Mutating a Minibinder Against a DUF3168 Domain Protein

The surface covered by the binder was a set of β-strands and their flanking loops on a DUF3168 domain-containing protein from Sphingomonadaceae. The strands presented aliphatic and aromatic side chains mixed with polar ones, while the loops carried prolines, a tryptophan and a short acidic stretch. The binder was a miniprotein of 67 residues. All structures and binding outcomes described here were computed, and none came from an experiment.

Target sequence: MARARHREIRRAALAELKADAPLLAIIPADSIFPQTVPANPAWPLVKTGVLSAVTPVRGACINGAESIFAVHGFTSGVRQGSQLIETAEDHASRIGDAIAVALDGKRLPLEGGGTVRIRWTGAQLLQDAQEAGGYHTVQNFRVRHLS

Starting binder sequence: QRRRIRLSRAFRIALYDFFEALGFDLDIVSPVIEELSRRGFEPDPERNEEALLRLYERLERRRRRRQ

Here is the predicted structure of the unmutated complex.
């Protein structure tokens, strides 16, 4: 029987994000979180989102699943002292692009065996309602494992 | 009596998680945040699922009428 394996997929994706040099040039590894973030988290941050929409993948010797997975970035921009040197919109765009490149096309080993294949499927760039000038990037993926 | 509050970063993130888990387009979360800010409280999504869904539906109907 196919299982979603979401815990394993989330952990694999988080580890890959925390090890991606281009992403780490923008966001330190300590600001890349799993589902749960600190109570008053500093921005910018990246977090893994919810895995959902499980569809079985079946065939000859195939008993896997496919899910939807998102990764989020939040920022209020880049400042040097009091001066805004990069807007939140531009910064969120760079974070989003780095997230997409970090995961798109990857085949990651799962703790329980096998691999998950990750494909970028789209993005949103959202203005934050409560953070003056804050922006939120959402990078969407389809994740698939055959066992 | 009633005071507009700034919703915490952790609560706003939890709202995104809540609506994402239900498969909603996340661009509706900003209007929900603004309305909750006006009402002055942060309802725990796990304890207030029905109320949050009714709020979303009301706000979505208002948005469609303006378009």
């Amino acid at each position: 029987m196919a299982r979603a394996r979401h815990r394993e997929i989330r952990r694999a994706a988080l580890a890959e994000l925390k090890a991606d040099a281009p992403l780490l040039a923008i966001i330190p590894a300590d600001s890349i979180f799993p589902q749960t973030v600190p109570a008053n988290p500093a921005w910018p941050l990246v977090k893994t989102g919810v895995l959902s929409a499980v569809t079985p993948v079946r065939g000859a010797c195939i008993n896997g699943a496919e899910s939807i997975f998102a990764v989020h970035g939040f920022t209020s921009g880049v400042r040097q002292g009091s001066q805004l040197i990069e807007t939140a919109e531009d910064h969120a765009s760079r974070i989003g692009d780095a997230i997409a490149v970090a995961l798109d096309g990857k085949r990651l080993p799962l703790e329980g065996g096998g691999t998950v294949r990750i494909r970028w499927t789209g993005a949103q760039l959202l203005q934050d309602a409560q953070e003056a000038g804050g922006y939120h990037t959402v990078q969407n993926f389809r994740v698939r494992h055959l066992s | 009596q009633r005071r507009r509050i700034r919703l915490s970063r952790a609560f706003r993130i939890a709202l995104y998680d809540f609506f994402e888990a239900l498969g909603f387009d996340l661009d509706i979360v900003s209007p929900v945040i603004e309305e909750l800010s006006r009402r002055g409280f942060e309802p725990d999504p796990e304890r207030n699922e029905e109320a949050l869904l009714r709020l979303y539906e009301r706000l979505e109907r208002r948005r469609r009428r303006r378009q």

The starting binder met the target mainly through its first helix, with further contacts from its second helix and loops. Each candidate was made from the baseline, the best design up to that point, and compared with it.

The first candidate carried R6K/I13A. Binder Arg6, in a loop, had formed a salt bridge with target Glu131, and Ile13 on the first helix had packed against target Val37, Lys47 and Phe74. Computed binding fell sharply, and no reliable bound structure emerged. Lysine kept the positive charge whereas alanine removed most of a hydrophobic side chain, so I13A seemed the likelier cause, though the two were not separated.

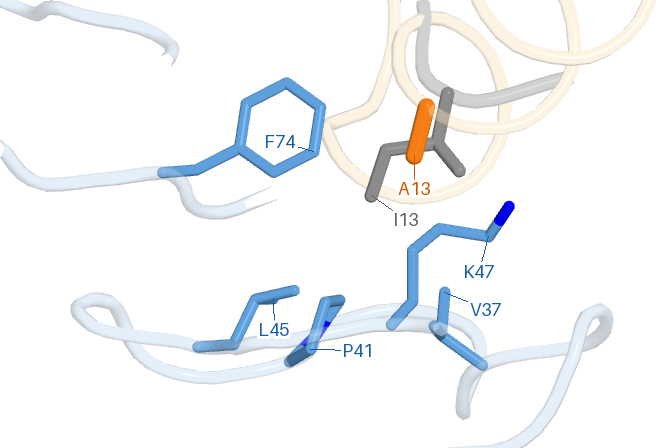
I13A beside target Val37, Lys47 and Phe74, with the old side chain in gray, the new one in orange and target residues in blue. These views use one predicted model apiece and draw its polar contacts as dashes; a bond that most other predictions lack is treated as absent in the text.

E20D/D27E exchanged two acidic residues. Binder Glu20, on the first helix, had hydrogen-bonded to target His72 and the backbone of Val50, while Asp27 on the second helix had only grazed target Gln124 and Leu126. By the model, this candidate was less likely to bind, and its placement was uncertain. Aspartate is one methylene shorter than glutamate and may have failed to reach the same partners, although D27E could also have contributed.

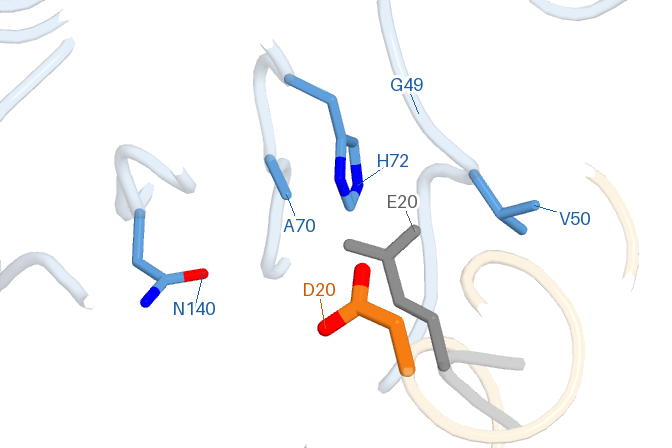
E20D near target Val50, Ala70 and His72.

R9N changed a single residue of the first helix. Binder Arg9 had lain against target Pro41 and Trp43, hydrogen-bonded to the Pro41 backbone and paired with Glu131. Predicted binding dropped steeply, leaving no dependable pose. Arginine offers a long chain for packing and a charged tip for polar bonds, and the short, neutral asparagine probably could not bridge the two target loops.

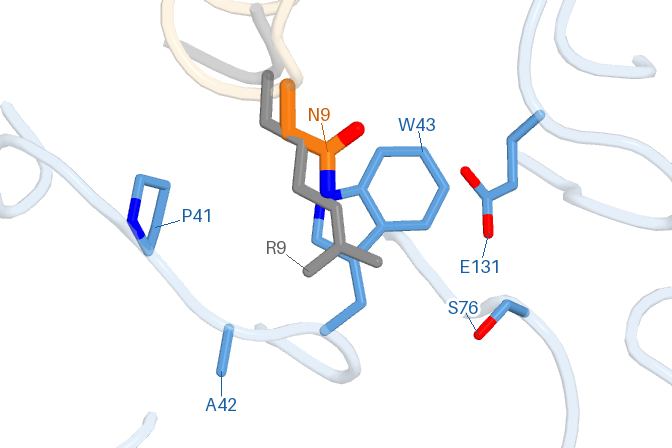
R9N with target Pro41, Trp43 and Glu131.

Y16L/A21V lay farther along that helix, where binder Tyr16 had rested on target Phe74 and His136, and Ala21 on target Val50. Computed binding went down, and the model could not place the binder with confidence. Leucine may have matched the two target rings less well, or valine may have crowded Val50.

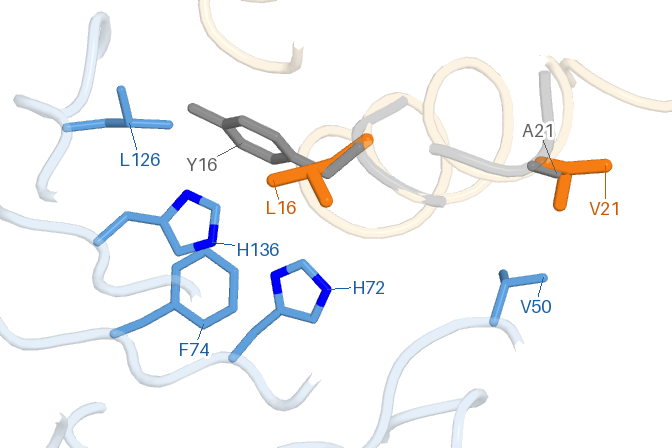
Y16L/A21V with target Val50, Phe74 and His136.

I13V trimmed one carbon from the binder side chain that touched target Val37, Lys47 and Phe74. The candidate was less likely to bind, by the model. Valine still reached all three partners, but binder Asp17 stopped packing against target Val50. The smaller residue presumably filled the site less snugly, a reminder that the same partners need not mean the same fit.

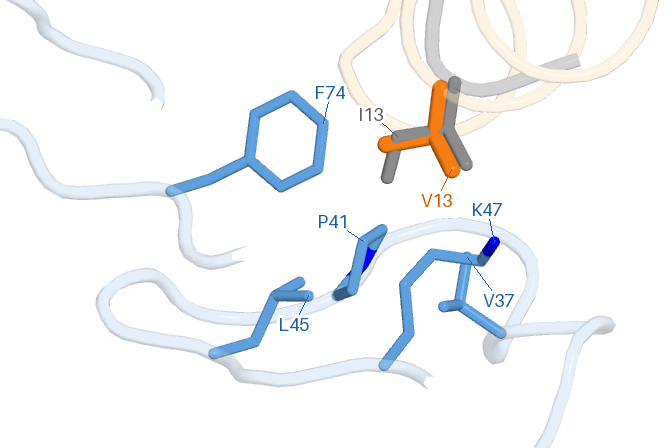
I13V among target Val37, Leu45, Lys47 and Phe74.

R9A/R12N replaced two arginines of the first helix. Binder Arg9 had engaged target Pro41, Trp43 and Glu131, while Arg12 had formed salt bridges with target Asp128 and Glu131 and leaned on Gln130. Computed binding went far down, with no credible complex. Removing two positive charges opposite an acidic loop was a plausible cause, though the share of each was unknown.

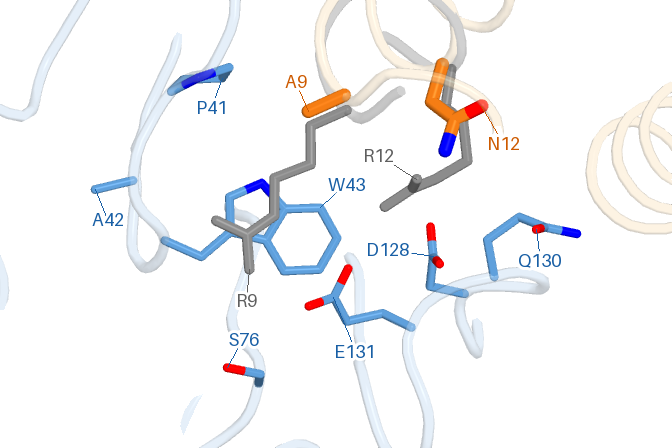
R9A/R12N laid onto the earlier design's pose, near target Trp43, Asp128, Gln130 and Glu131.

R9N/Y16F again replaced binder Arg9, the partner of target Pro41, Trp43 and Glu131, and removed the hydroxyl from Tyr16, which had packed against target Phe74 and His136. The model found binding much less likely and settled on no clear pose. Since R9N alone had caused a large drop, little could be learned about the hydroxyl.

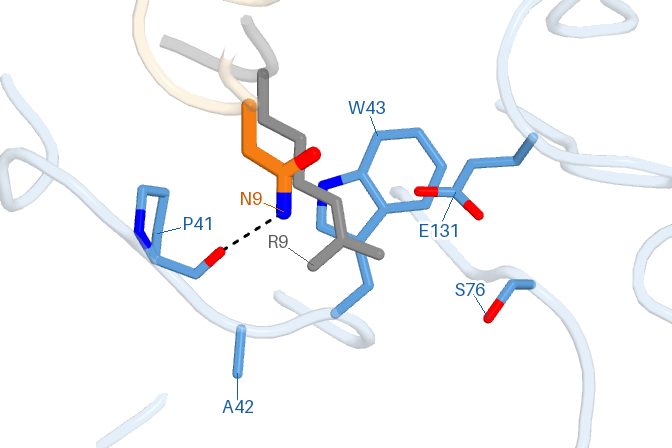
R9N facing target Pro41, Ala42, Trp43 and Glu131.

E20F/D27G removed two acids from the binder: Glu20, which had hydrogen-bonded to target Val50 and His72, and Asp27, which had brushed target Gln124 and Leu126. Computed binding went up, and this candidate became the baseline. Phe20 lay against target Ile68, Phe69 and Ala70, while Gly27 stayed marginal. Binder Ala21 and Glu34 lost their packing against target Val50 and Ala129, respectively. Covering a nonpolar stretch of strand with a ring may have been worth more than hydrogen bonds that compete with water, but neither mutation was tested alone.

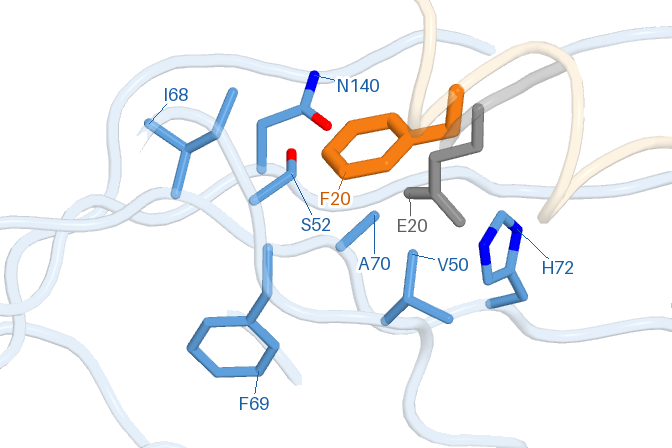
E20F with target Val50, Ile68, Phe69, Ala70 and His72.

Y16T/L26Q altered both helices. Binder Tyr16 had contacted target Phe74 and His136, and Leu26 on the second helix had sat against target Val138. Predicted binding fell a long way, and no pose could be trusted. Both replacements offered less hydrophobic surface, which probably weakened packing across the strands.

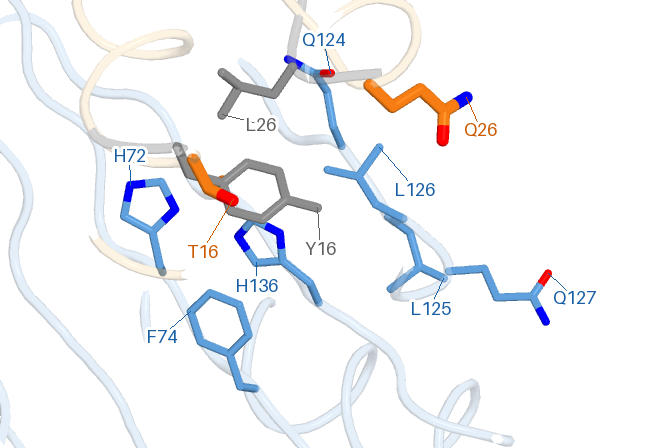
Y16T/L26Q near target Phe74, Gln124, Leu126 and His136.

In L7S/A10D, the mutated binder residues were Leu7, a loop residue whose backbone had hydrogen-bonded to target Gln130, and Ala10 on the first helix, which had touched target Ala39. This candidate was far less likely to bind, by the model, and lacked a well-defined complex. Serine could in principle keep a backbone bond, so suspicion fell on placing a charge against a small nonpolar contact, although an effect of L7S remained possible.

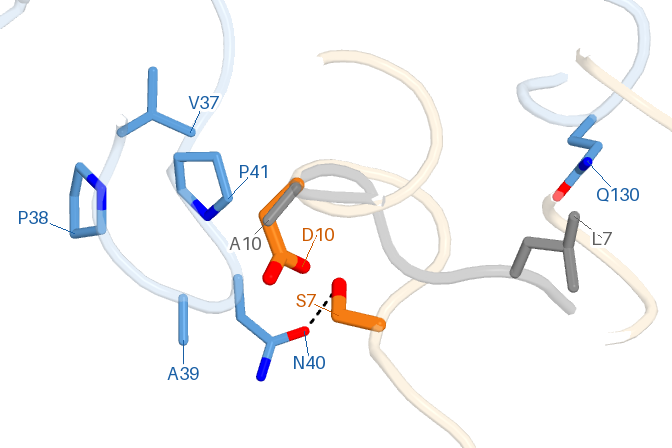
L7S/A10D with target Val37, Ala39, Pro41 and Gln130.

L7Y/L26R replaced two binder leucines, the first bonded through its backbone to target Gln130 and the second packed against target Val138. Computed binding declined sharply, without a reliable pose. A charged arginine would be a poor partner for valine, but the bulky tyrosine might also have disturbed the binder's loop.

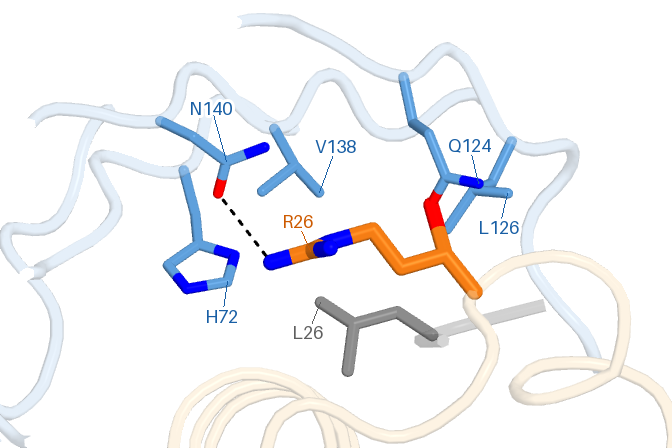
L26R beside target His72, Leu126 and Val138.

R9V/S37L changed binder Arg9, with its links to target Pro41, Trp43 and Glu131, and Ser37 on the second helix, which had scarcely reached target Gln130. The model rated binding much less likely and left the placement unresolved. The effect of Leu37 could not be separated, but every candidate lacking Arg9 had fared very poorly, consistent with a need for its length and charge.

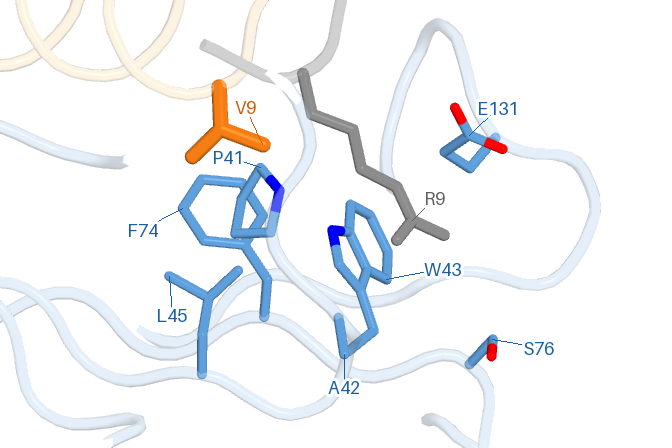
R9V near target Pro41, Trp43 and Glu131.

A10W/R12K enlarged binder Ala10, next to target Ala39, and substituted lysine for Arg12, which had engaged target Asp128, Gln130 and Glu131. Computed binding went down greatly, and no convincing complex formed in the model. Tryptophan may have been too large for the space, and lysine may have spanned two carboxylates less well than the broad guanidinium group of arginine.

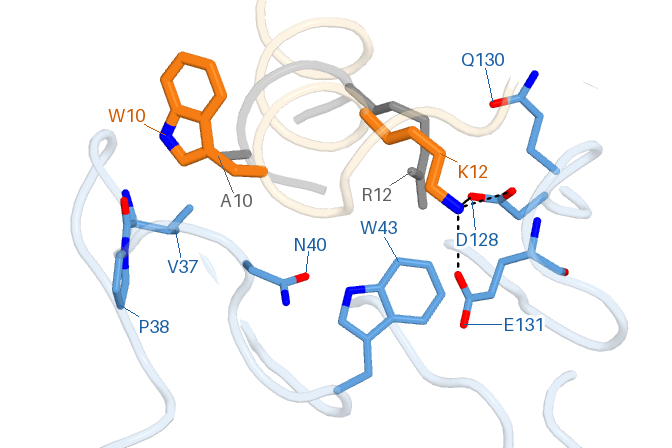
A10W/R12K with target Val37, Trp43, Asp128 and Glu131.

L22R changed a residue of the binder's first helix that had made no consistent contact with the target. The candidate was more likely to bind, by the model, and L22R joined E20F/D27G in the baseline. Arg22 made no lasting contact either, so the interface contacts did not explain the gain.

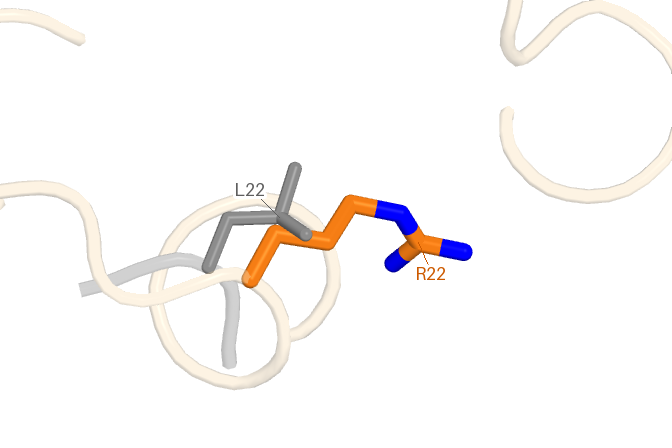
L22R, with no target residue close enough to be drawn.

D25G/L26A shortened two neighbors in the binder. Asp25, in the loop between the helices, had hydrogen-bonded to target Gln124, and Leu26 had touched target Val138. Computed binding went down. Gly25 held no steady contact, and Ala26 rested on target Leu126 instead. Binder Phe20 exchanged target Val50, Ile68 and Phe69 for His72 and Val138, while Asp17 gained a hydrogen bond to the Val50 backbone. These new contacts apparently did not repay the losses.

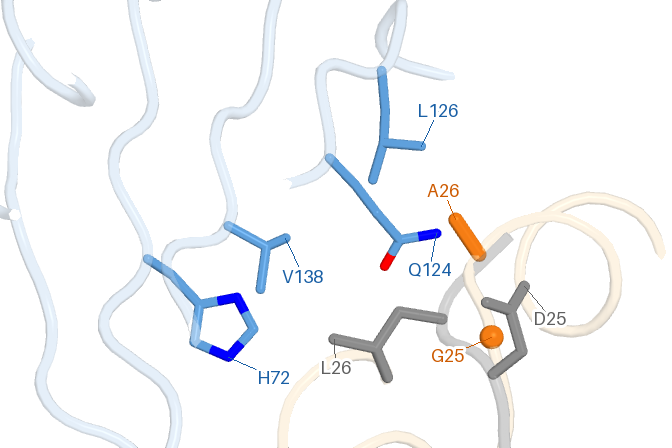
D25G/L26A with target Gln124, Leu126 and Val138.

L26A was then made alone, shortening the binder side chain that met target Val138. Predicted binding again decreased. Ala26 only skimmed target Gln124 and Leu126, and binder Phe20 traded target Val50 for Val138. Binder Asp17 gained contacts with target Gly49 and the Val50 backbone, but Arg6 and Ile13 lost packing against target Gln130 and Val37, respectively. This isolated the value of the leucine, whose bulk probably helped seat the binder on the strands.

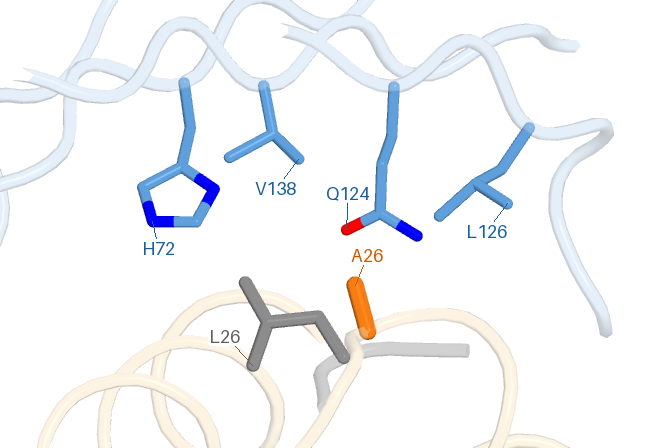
L26A near target His72, Gln124, Leu126 and Val138.

F20Y/L26A combined that shortening opposite target Val138 with a hydroxyl on binder Phe20, which in this baseline touched target Val50, Ile68, Phe69 and Ala70. By the model, the candidate was less likely to bind. Tyr20 kept only Ala70, and Ala26 made glancing contact with target Gln124 and Leu126. The hydroxyl may have suited the nonpolar patch poorly, but L26A alone had been enough to lower predicted binding.

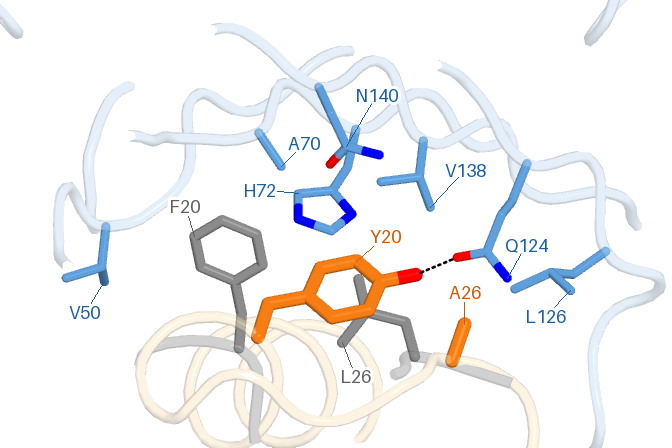
F20Y/L26A with target Val50, Ala70, Leu126 and Val138.

G27S/S30P lay on the binder's second helix, where Gly27 had lightly touched target Gln124 and Leu126, and Ser30 had grazed target Gln127 and Ala129. Computed binding rose, and both mutations were kept. The new residues remained peripheral, but binder Ile13 gained packing against target Trp43 and Glu34 gained a hydrogen bond to target Gln130, while Arg6 lost its packing on that glutamine. Replacing glycine and introducing proline both restrict a backbone, so the pair may have acted indirectly by adjusting how the helices sat.

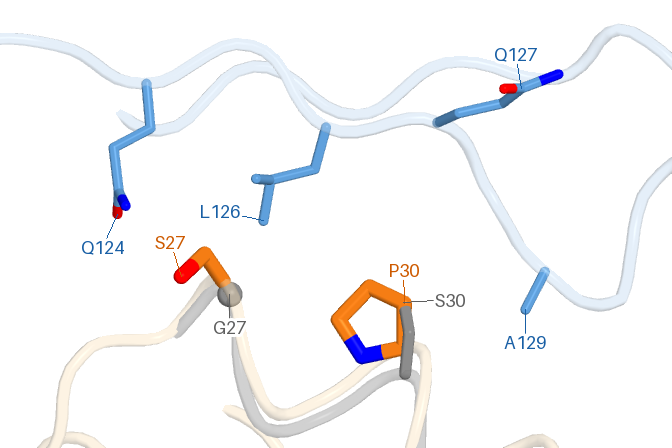
G27S/S30P near target Gln124, Leu126, Gln127 and Ala129.

That candidate was the best overall, carrying E20F/L22R/D27S/S30P relative to the start. By the model it was far more likely to bind than the starting design, and its interface was predicted with confidence.

Final binder sequence: QRRRIRLSRAFRIALYDFFFARGFDLSIVPPVIEELSRRGFEPDPERNEEALLRLYERLERRRRRRQ

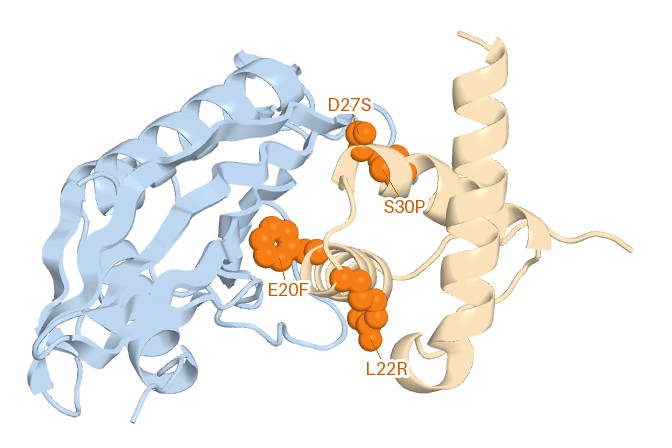
The final complex, with the target in pale blue, the binder in pale orange and the side chains that differ from the start as orange spheres.

For this target, the predictions favored a first helix with positive charge at one end and hydrophobic packing along its length. Binder Arg9 bridged target Pro41, Trp43 and Glu131, and Arg12 paired with the acidic loop. A small Ala10 fitted against target Ala39, a full-sized Ile13 filled the site around target Val37 and Phe74, and the rings of Tyr16 and Phe20 covered the strands. Binder Asp17, never mutated, paired with target Lys47. On the second helix, the favored partner for target Val138 was the bulky, nonpolar Leu26.

The evidence was clearest for binder Arg9, Ile13 and Leu26, where single mutations lowered computed binding, while the other interface preferences rested on paired mutations or contacts alone. The predictions argued against removing the arginines at binder positions 9 and 12, shrinking the hydrophobic contacts or making them polar, and putting bulk or charge at position 10. They favored keeping that core, with phenylalanine at position 20, and left room for gains at binder positions 22, 27 and 30, at or beyond the edge of the interface.